# Substitutions in a nanobody against 3-ketoacyl-ACP reductase

The target is a bacterial 3-ketoacyl-ACP reductase: MGDNYFKNKKVVIIGASGNLGQAYTQAFFQAGAHLFLLGRNMNKLAAFSEDIASNIPICSIDITNETSIKVAVSEVQKWSDNIDIVINATGFDVRKSLLSHSEEEINQTMTINLIGAILVSKHFLPLLKNQKGATIVHSGGFADGRLAFPYYSVDVASRAGLFSFIESMNRELKQEKKKMHLTYFCPNAADTPSEKPYHPVWREMGISISSTNQVIQALLKGIKSRKRVILMGQGTKIFTTLNLLSPAIADYLLLRRYGRILKKYFG

The starting nanobody, numbered sequentially along its chain: QLQLVESGGGLVQAGGSMRLSCAASGFTDNYWMGWHRQAPGKQRELVAKIRAGVIKYDDSVKGRFTISRDNTKNTVYLQMNSLKVEDTAVYYCAASGYRNLKRFDYWGQGTQVTVSS

Predicted starting complex, target first:
């Protein structure tokens, strides 16, 4: 993947102590990037950073708290005010019927997946290099407004909002003649401990389970290619196009193929 | 204002114990904080350092010295047990900078520790 592309790039990773965040950190480090790691648990973050290399900068961040984000940005600025890549590996996934959601779950989903990502973008953009390839990557969902699965309604709403925010911001950045961009990353179902309980659902749906390495390679390739949207899986593009052209046909095919399965596990 | 202020040094008999304190105003646990010592005629050497929950000791003090940090008081401690005459030195509290976490850029004035036989 271009052995030298990420060498000496300055990369900030939010959610670095999570399963995918740790995998991203290892991959960028092995590619020669200089890292600043952010996460909620300082002890877990410090212990993990020592597993990679001593002396990697760390700081706590709670993306649901704008003051916490500002403090984290200030600490990153002491390290560098000219960064190449920000990876937002945070997210909150709850899958159930609308009537089963608590108000607290709805608020938490929107706050973490949408509002937090917007606030991260707002406060980290000024640190980003004004250079082609410089980007902030936000984690999207496999099912979003383009693959609006039943029993995903609140999750899909947050991810569709994030996707629209990223599209609007990329047009705004172009209008302002900025060279950086925001990236929406839609990983496949991953082979992580947090996803393992849902593997039977994905297998029954015929959805491929990606290795952590496959997710990493998709991300790195997409960043190098300067993609605004990184999608794993070819069927996603076909279905989203069909859904745009004929929602009624898309409804029938999606419900025919997945409706019973999704109701069984999330209904 | 970034400040490192040591206290707790003095005279102690061999085999005794002593606790050094470093008031670390303006330093968060994001940074390495630690203790160095300089014996007469010798180079300054790292004794112990801590960052969040990660602790590292020089081999000469392992098992005898314990570094800890109280984030509520923003204070770093060095508990020194089973002291030896060879531990006699000026002990400095130090903190790393962001641009090079391998290097200690901030230093206190030092506190004398004298271990008598």
């Amino acid at each position: 993947m271009g052995d030298n592309y990420f060498k000496n790039k300055k990369v900030v990773i939010i959610g670095a102590s999570g399963n995918l965040g740790q995998a991203y950190t290892q991959a960028f480090f092995q590619a020669g990037a200089h890292l600043f790691l952010l996460g909620r648990n300082m002890n877990k973050l410090a212990a993990f950073s020592e597993d990679i290399a001593s002396n990697i900068p760390i700081c706590s961040i709670d993306i649901t708290n704008e003051t916490s984000i500002k403090v984290a940005v200030s600490e990153v600025q002491k390290w560098s005010d000219n960064i190449d890549i920000v990876i937002n590996a945070t997210g909150f996934d709850v899958r159930k019927s609308l009537l089963s959601h608590s108000e607290e779950e709805i608020n938490q989903t929107m706050t973490i997946n949408l509002i937090g990502a917007i606030l991260v973008s707002k406060h980290f953009l000024p640190l980003l290099k004004n250079q082609k390839g410089a980007t902030i990557v936000h984690s999207g969902g496999f099912a979003d407004g383009r693959l609006a699965f039943p029993y995903y309604s609140v999750d899909v709403a947050s991810r569709a909002g994030l996707f629209s925010f990223i599209e609007s911001m990329n047009r705004e950045l172009k209008q302002e003649k900025k060279k950086m961009h925001l990236t929406y990353f839609c990983p496949n179902a991953a082979d992580t401990p947090s996803e393992k309980p849902y593997h039977p659902v994905w297998r029954e749906m015929g959805i491929s389970i990606s290795s952590t390495n496959q997710v990493i390679q998709a991300l790195l390739k997409g960043i190098k290619s300067r993609k605004r949207v990184i999608l794993m899986g070819q069927g996603t593009k076909i279905f989203t196009t069909l859904n745009l052209l004929s929602p009624a046909i898309a409804d029938y095919l999606l419900l025919r193929r997945y409706g019973r399965i999704l109701k069984k596990y999330f209904g | 204002q970034l400040q490192l202020v040591e206290s707790g040094g003095g005279l102690v008999q061999a085999g005794g114990s002593m606790r050094l304190s470093c008031a670390a105003s303006g330093f968060t646990d994001n940074y390495w904080m630690g203790w160095h010592r300089q014996a007469p005629g010798k180079q300054r050497e790292l004794v112990a350092k801590i960052r969040a929950g990660v602790i590292k000791y020089d081999d000469s003090v392992k098992g005898r010295f314990t570094i800890s940090r109280d984030n509520t008081k923003n204070t770093v401690y060095l508990q020194m047990n089973s002291l030896k005459v060879e531990d006699t030195a000026v002990y400095y509290c130090a903190a790393s900078g962001y641009r090079n976490l391998k290097r200690f850029d901030y230093w206190g004035q030092g506190t004398q520790v004298t271990v008598s036989s």

All structures and binding effects here are computed estimates that only experiments could confirm.

## Mutant 1

Is the predicted effect of the nanobody substitutions Ser96Ala and Arg99Lys on affinity positive, negative, or null?

Positive. These CDR3 positions offer no direct explanation: residue 96 makes no lasting contact before or after, and Lys99, like the arginine, only grazes target Lys78 and Trp79. Elsewhere, binder Tyr31 gains a hydrogen bond to target Lys78 and binder Tyr98 meets target Pro57, while binder Gly53, Val54 and Lys102 lose contacts. Neither substitution can be credited alone. This mutant becomes the template, the best design so far, on which further changes are made.

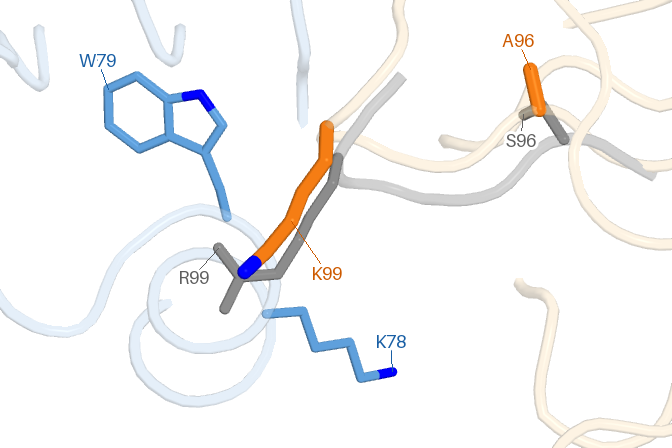
Ser96Ala and Arg99Lys are shown with target Lys78 and Trp79, with old side chains gray, new ones orange and target residues blue. Only one of the repeated predictions is pictured each time, with dashes for its possible hydrogen bonds; the discussion ignores those that don't recur across predictions.

## Mutant 2

Do Ala52Val and Lys56His together raise predicted binding?

They don't; they lower it sharply, leaving no reliable placement on the target. In the template's CDR2, Ala52 rests against target Met42, and Lys56 forms a salt bridge with target Glu50. Branched valine may crowd the target helix, while histidine, shorter than lysine and mostly neutral, is a poor partner for glutamate. Either could be responsible, and neither is kept.

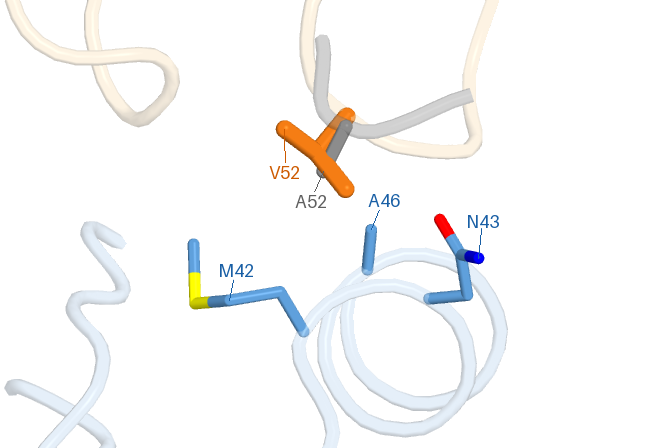
Ala52Val is shown with target Met42, Asn43 and Ala46.

## Mutant 3

In which direction does Arg51Val shift the expected affinity?

Downward; computed affinity drops steeply. Binder Arg51, in CDR2, hydrogen-bonds to target Ser49 and the backbone of target Ile56, and lies against target Ile58. Valine has neither the reach nor the side-chain donors for those bonds, which probably explains why no trustworthy bound arrangement emerges. The template keeps Arg51.

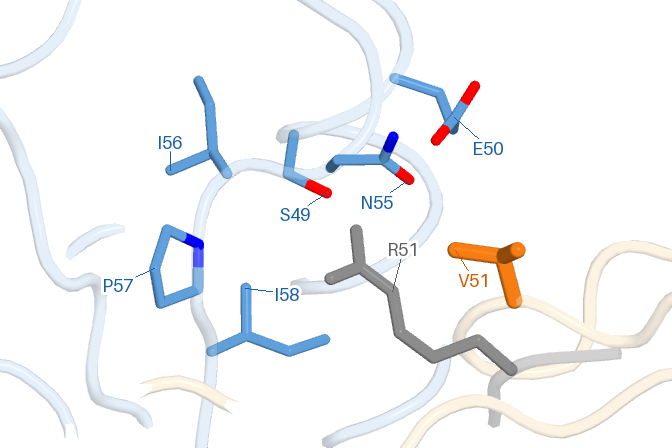
Arg51Val is overlaid on the template's pose, with target Ser49, Glu50 and Asn55 through Ile58.

## Mutant 4

Suppose Tyr31His and Tyr98Trp were present. Would the nanobody be a poorer predicted binder?

Yes, it is expected to be a poorer one. Tyr31, in CDR1, hydrogen-bonds to target Glu75 and Lys78, whereas the shorter histidine only brushes Glu75. In CDR3, Trp98 preserves the tyrosine's packing against target Phe36, Pro57, Lys78 and Trp79, but loses its packing and hydrogen bond with Glu75. Binder Asn30 also loses its bond to the backbone of target Ile58. The tyrosine hydroxyls seem to suit this charged helix, and both tyrosines stay.

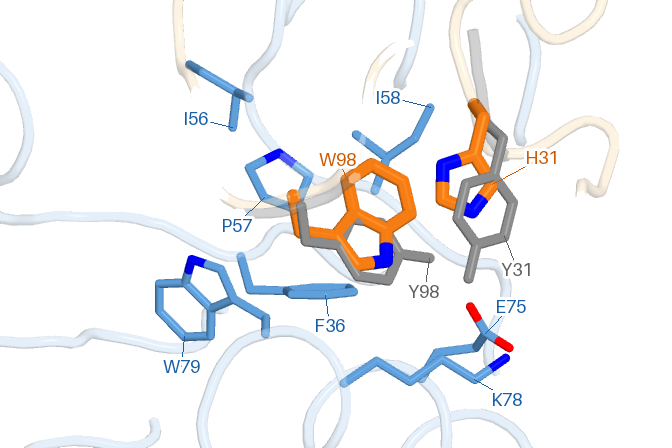
Tyr31His and Tyr98Trp are shown with target residues including Phe36, Pro57, Glu75, Lys78 and Trp79.

## Mutant 5

Is the computed effect of Ala52Leu on affinity positive, negative, or null?

Strongly negative. Alanine's methyl group sits against target Met42. Leucine might seem a good hydrophobic partner for methionine, yet the mutant cannot be placed with confidence. Limited room is the likely reason, which would also fit the valine in mutant 2. Ala52 stays.

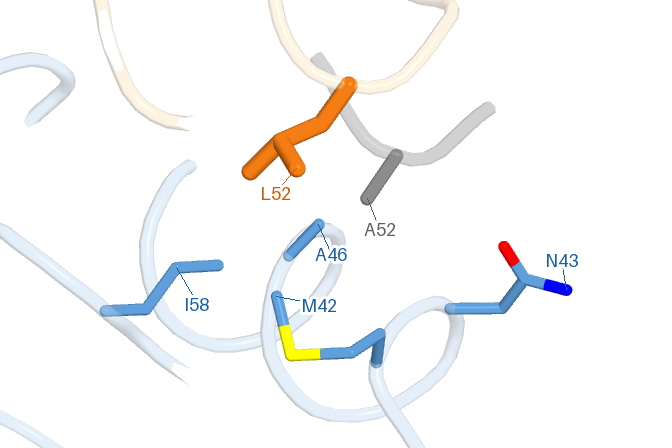
Ala52Leu is shown with target Met42, Asn43, Ala46 and Ile58.

## Mutant 6

Does combining Asp29Asn with Arg51His raise modelled binding?

It doesn't; modelled binding falls greatly, and the bound position becomes uncertain. Asp29, in CDR1, only skims target Met42, so suspicion falls mainly on binder position 51. Histidine can donate hydrogen bonds, but is probably too short to link target Ser49 and Ile56 as arginine does. The template is unchanged.

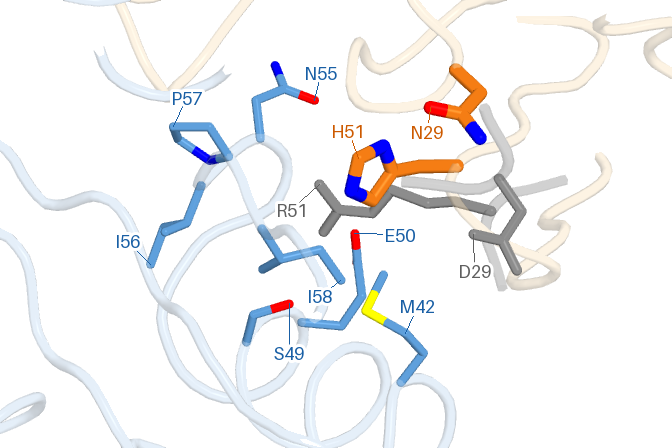
Asp29Asn and Arg51His are shown with target residues including Met42, Ser49, Ile56 and Ile58.

## Mutant 7

Which way does Asp105Glu move the predicted affinity?

Neither way; it is expected to stay about the same. This CDR3 residue keeps its negative charge and has no persistent target contact at either length. Binder Gly53 and Val54 regain contacts with target Asn43 and Glu50, respectively, while binder Trp32 loses its packing against Glu50, with little apparent net effect. The template retains Asp105.

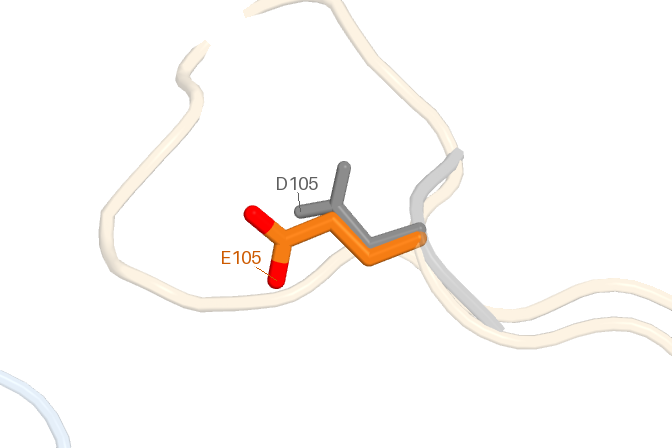
Asp105Glu is shown with no target residue near enough to draw.

## Mutant 8

Suppose the template carried Lys49His and Gly53Ala. Would its predicted binding be poorer?

No, it is predicted to bind better. In CDR2, Gly53 hardly reaches target Asn43, whereas Ala53 nestles against it and hydrogen-bonds to it through the binder backbone. His49 gives up lysine's faint contact with target Asn55. Binder Asn30 and Val54 also gain packing against target Met42 and Glu50, respectively. Alanine's methyl may add contact surface and steady the loop, but its contribution cannot be separated from histidine's. Both enter the template.

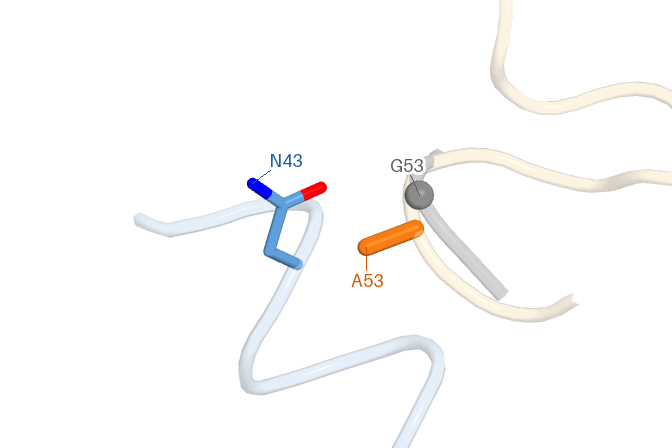
Gly53Ala is shown with target Asn43.

## Mutant 9

Do Tyr31Arg and Arg51Ser have a positive, negative, or null effect on computed affinity?

Negative, by a wide margin, with no dependable model of the complex. Serine is probably too short to replace binder Arg51 at target Ser49, Ile56 and Ile58. Arginine at binder position 31 could pair with target Glu75, but might repel target Lys78, whereas tyrosine bonds to both. Since replacing Arg51 alone is costly in mutant 3, the role of Tyr31Arg is unclear. Neither is adopted.

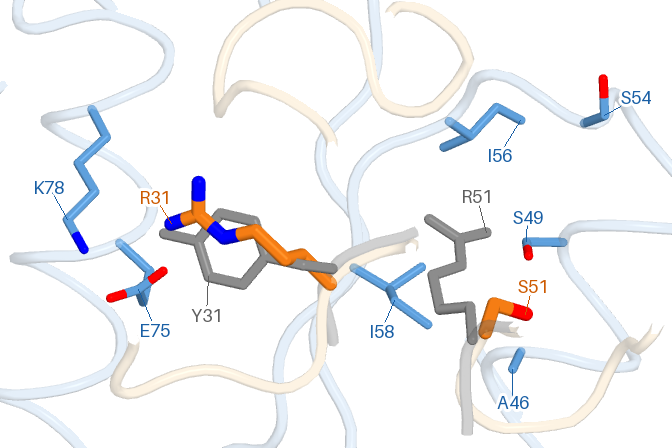
Tyr31Arg and Arg51Ser are overlaid on the template's pose, with target residues including Ser49, Ile56, Ile58, Glu75 and Lys78.

## Mutant 10

Are Tyr31His and Tyr98Val expected to raise binding?

They aren't; they lower predicted binding. Here binder His31 keeps a hydrogen bond to target Glu75, though not to Lys78. Binder Val98 still touches target Phe36, Lys78 and Trp79, but loses Pro57 and Glu75. New contacts from binder Asp29, Asn30 and Lys102 apparently do not compensate. As in mutant 4, position 31 loses target Lys78 and position 98 loses target Glu75, suggesting that at least one of these links matters. The tyrosines remain.

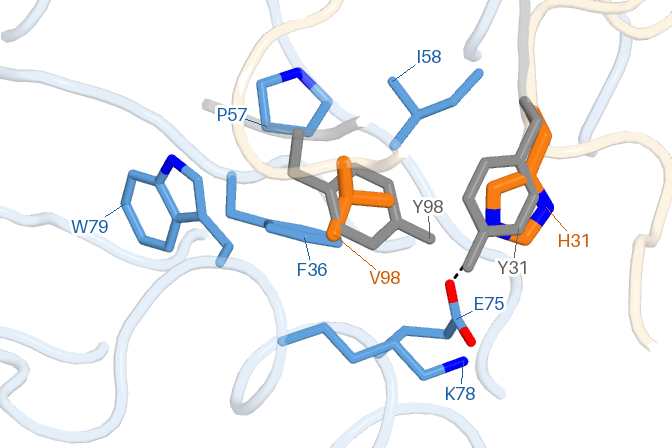
Tyr31His and Tyr98Val are shown with target Phe36, Pro57, Ile58, Glu75, Lys78 and Trp79.

## Mutant 11

In which direction does Asn30Gly shift modelled affinity?

Upward; affinity is predicted to rise. Asn30, in CDR1, lies against target Met42 and Ile58 and hydrogen-bonds to the latter's backbone, while glycine scarcely meets either. Binder Trp32 also loses its packing against target Glu50. In exchange, binder Thr28 settles against target Glu75, and binder Asp29 against target Met42. Glycine's backbone freedom may let its neighbors fit well enough to outweigh the losses. Gly30 joins the template.

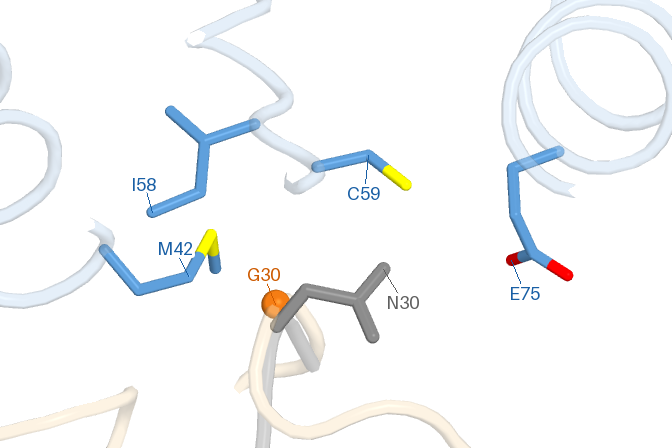
Asn30Gly is shown with target Met42, Ile58, Cys59 and Glu75.

## Mutant 12

With Arg51Leu and Leu101Asn present, would this be a poorer predicted binder?

Yes, a far poorer one in the prediction. Binder Leu51 makes nonpolar contact with target Ala46 and Ile58, but cannot supply arginine's hydrogen bonds. In CDR3, Leu101 covers target Asn55, Ile56 and Pro57, whereas polar asparagine makes no lasting contact. Binder Tyr31 also loses its bond to target Glu75, although binder Phe27 gains packing. Both substitutions remove contacts with the same target loop, so both may contribute. Neither is kept.

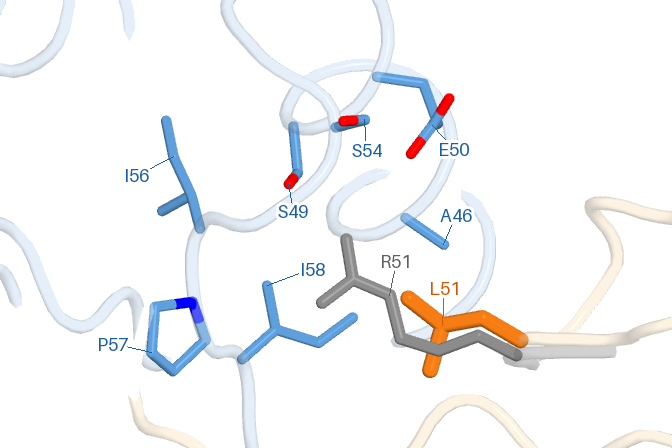
Arg51Leu is shown with target residues including Ala46, Ser49, Ile56 and Ile58.

## Mutant 13

Is the expected effect of Asp29Leu on affinity positive, negative, or null?

Negative. Both side chains at this CDR1 position rest against target Met42, so the contacts do not explain the decline. Aspartate may better suit the loop's shape or its exposure to water. The template keeps Asp29.

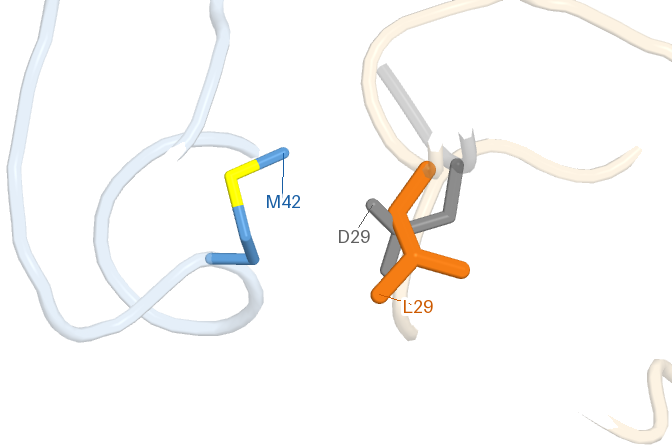
Asp29Leu is shown with target Met42.

## Mutant 14

Does Leu101Ile raise computed binding?

It doesn't; computed binding is essentially flat. Isoleucine retains contact with target Asn55 but loses leucine's contacts with target Ile56 and Pro57. Those appear dispensable, at least while a similarly sized hydrophobic side chain stays against the loop. Leu101 remains.

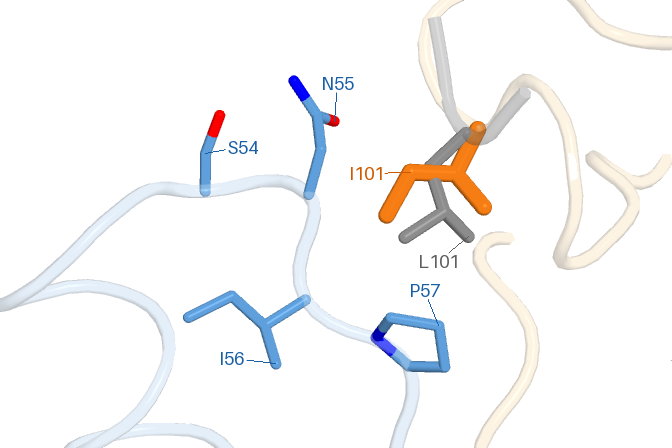
Leu101Ile is shown with target Ser54, Asn55, Ile56 and Pro57.

## Mutant 15

Which way do Arg51Thr and Lys56Tyr shift predicted affinity?

Downward; a large drop is expected, and no convincing binding position is found. Threonine probably cannot span target Ser49 and Ile56, and neutral tyrosine cannot replace lysine's salt bridge to target Glu50. Losing binder Arg51 could account for the whole result, so the cost at position 56 is unknown. The template stands.

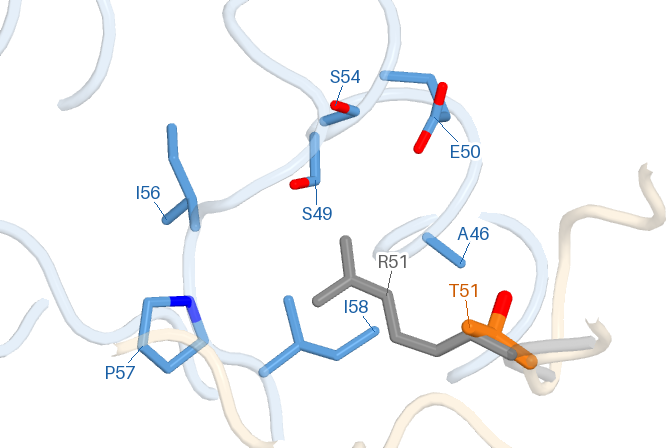
Arg51Thr is overlaid on the template's pose, with target residues including Ser49, Glu50, Ile56 and Ile58.

## The final design and what the target favors

The best design is mutant 11, carrying Asn30Gly, Lys49His, Gly53Ala, Ser96Ala and Arg99Lys. It is predicted to bind far better than the starting nanobody, with moderate confidence in the modelled interface.

Its sequence: QLQLVESGGGLVQAGGSMRLSCAASGFTDGYWMGWHRQAPGKQRELVAHIRAAVIKYDDSVKGRFTISRDNTKNTVYLQMNSLKVEDTAVYYCAAAGYKNLKRFDYWGQGTQVTVSS

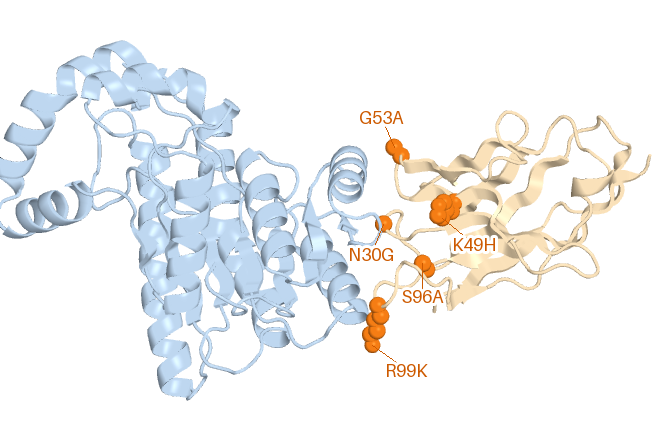
The final complex is shown with the target pale blue, the binder pale orange and side chains that differ from the start as orange spheres.

The predictions most clearly favor arginine at binder position 51, long enough to donate hydrogen bonds to both target Ser49 and the Ile56 backbone, and a small residue at position 52, against target Met42. Every mutant that replaces Arg51 or enlarges Ala52 fares far worse.

On evidence from paired substitutions only, they also favor binder Tyr31 and Tyr98, offering rings and hydroxyls to the target helix around Glu75; a positive Lys56 opposite target Glu50; and Ala53 against target Asn43. Binder position 101 accepts leucine or isoleucine beside target Asn55, and CDR1 does better with glycine at 30.

The predictions argue against shortening binder residue 51, adding bulk at 52, replacing both tyrosines together, or exchanging Asp29 for leucine.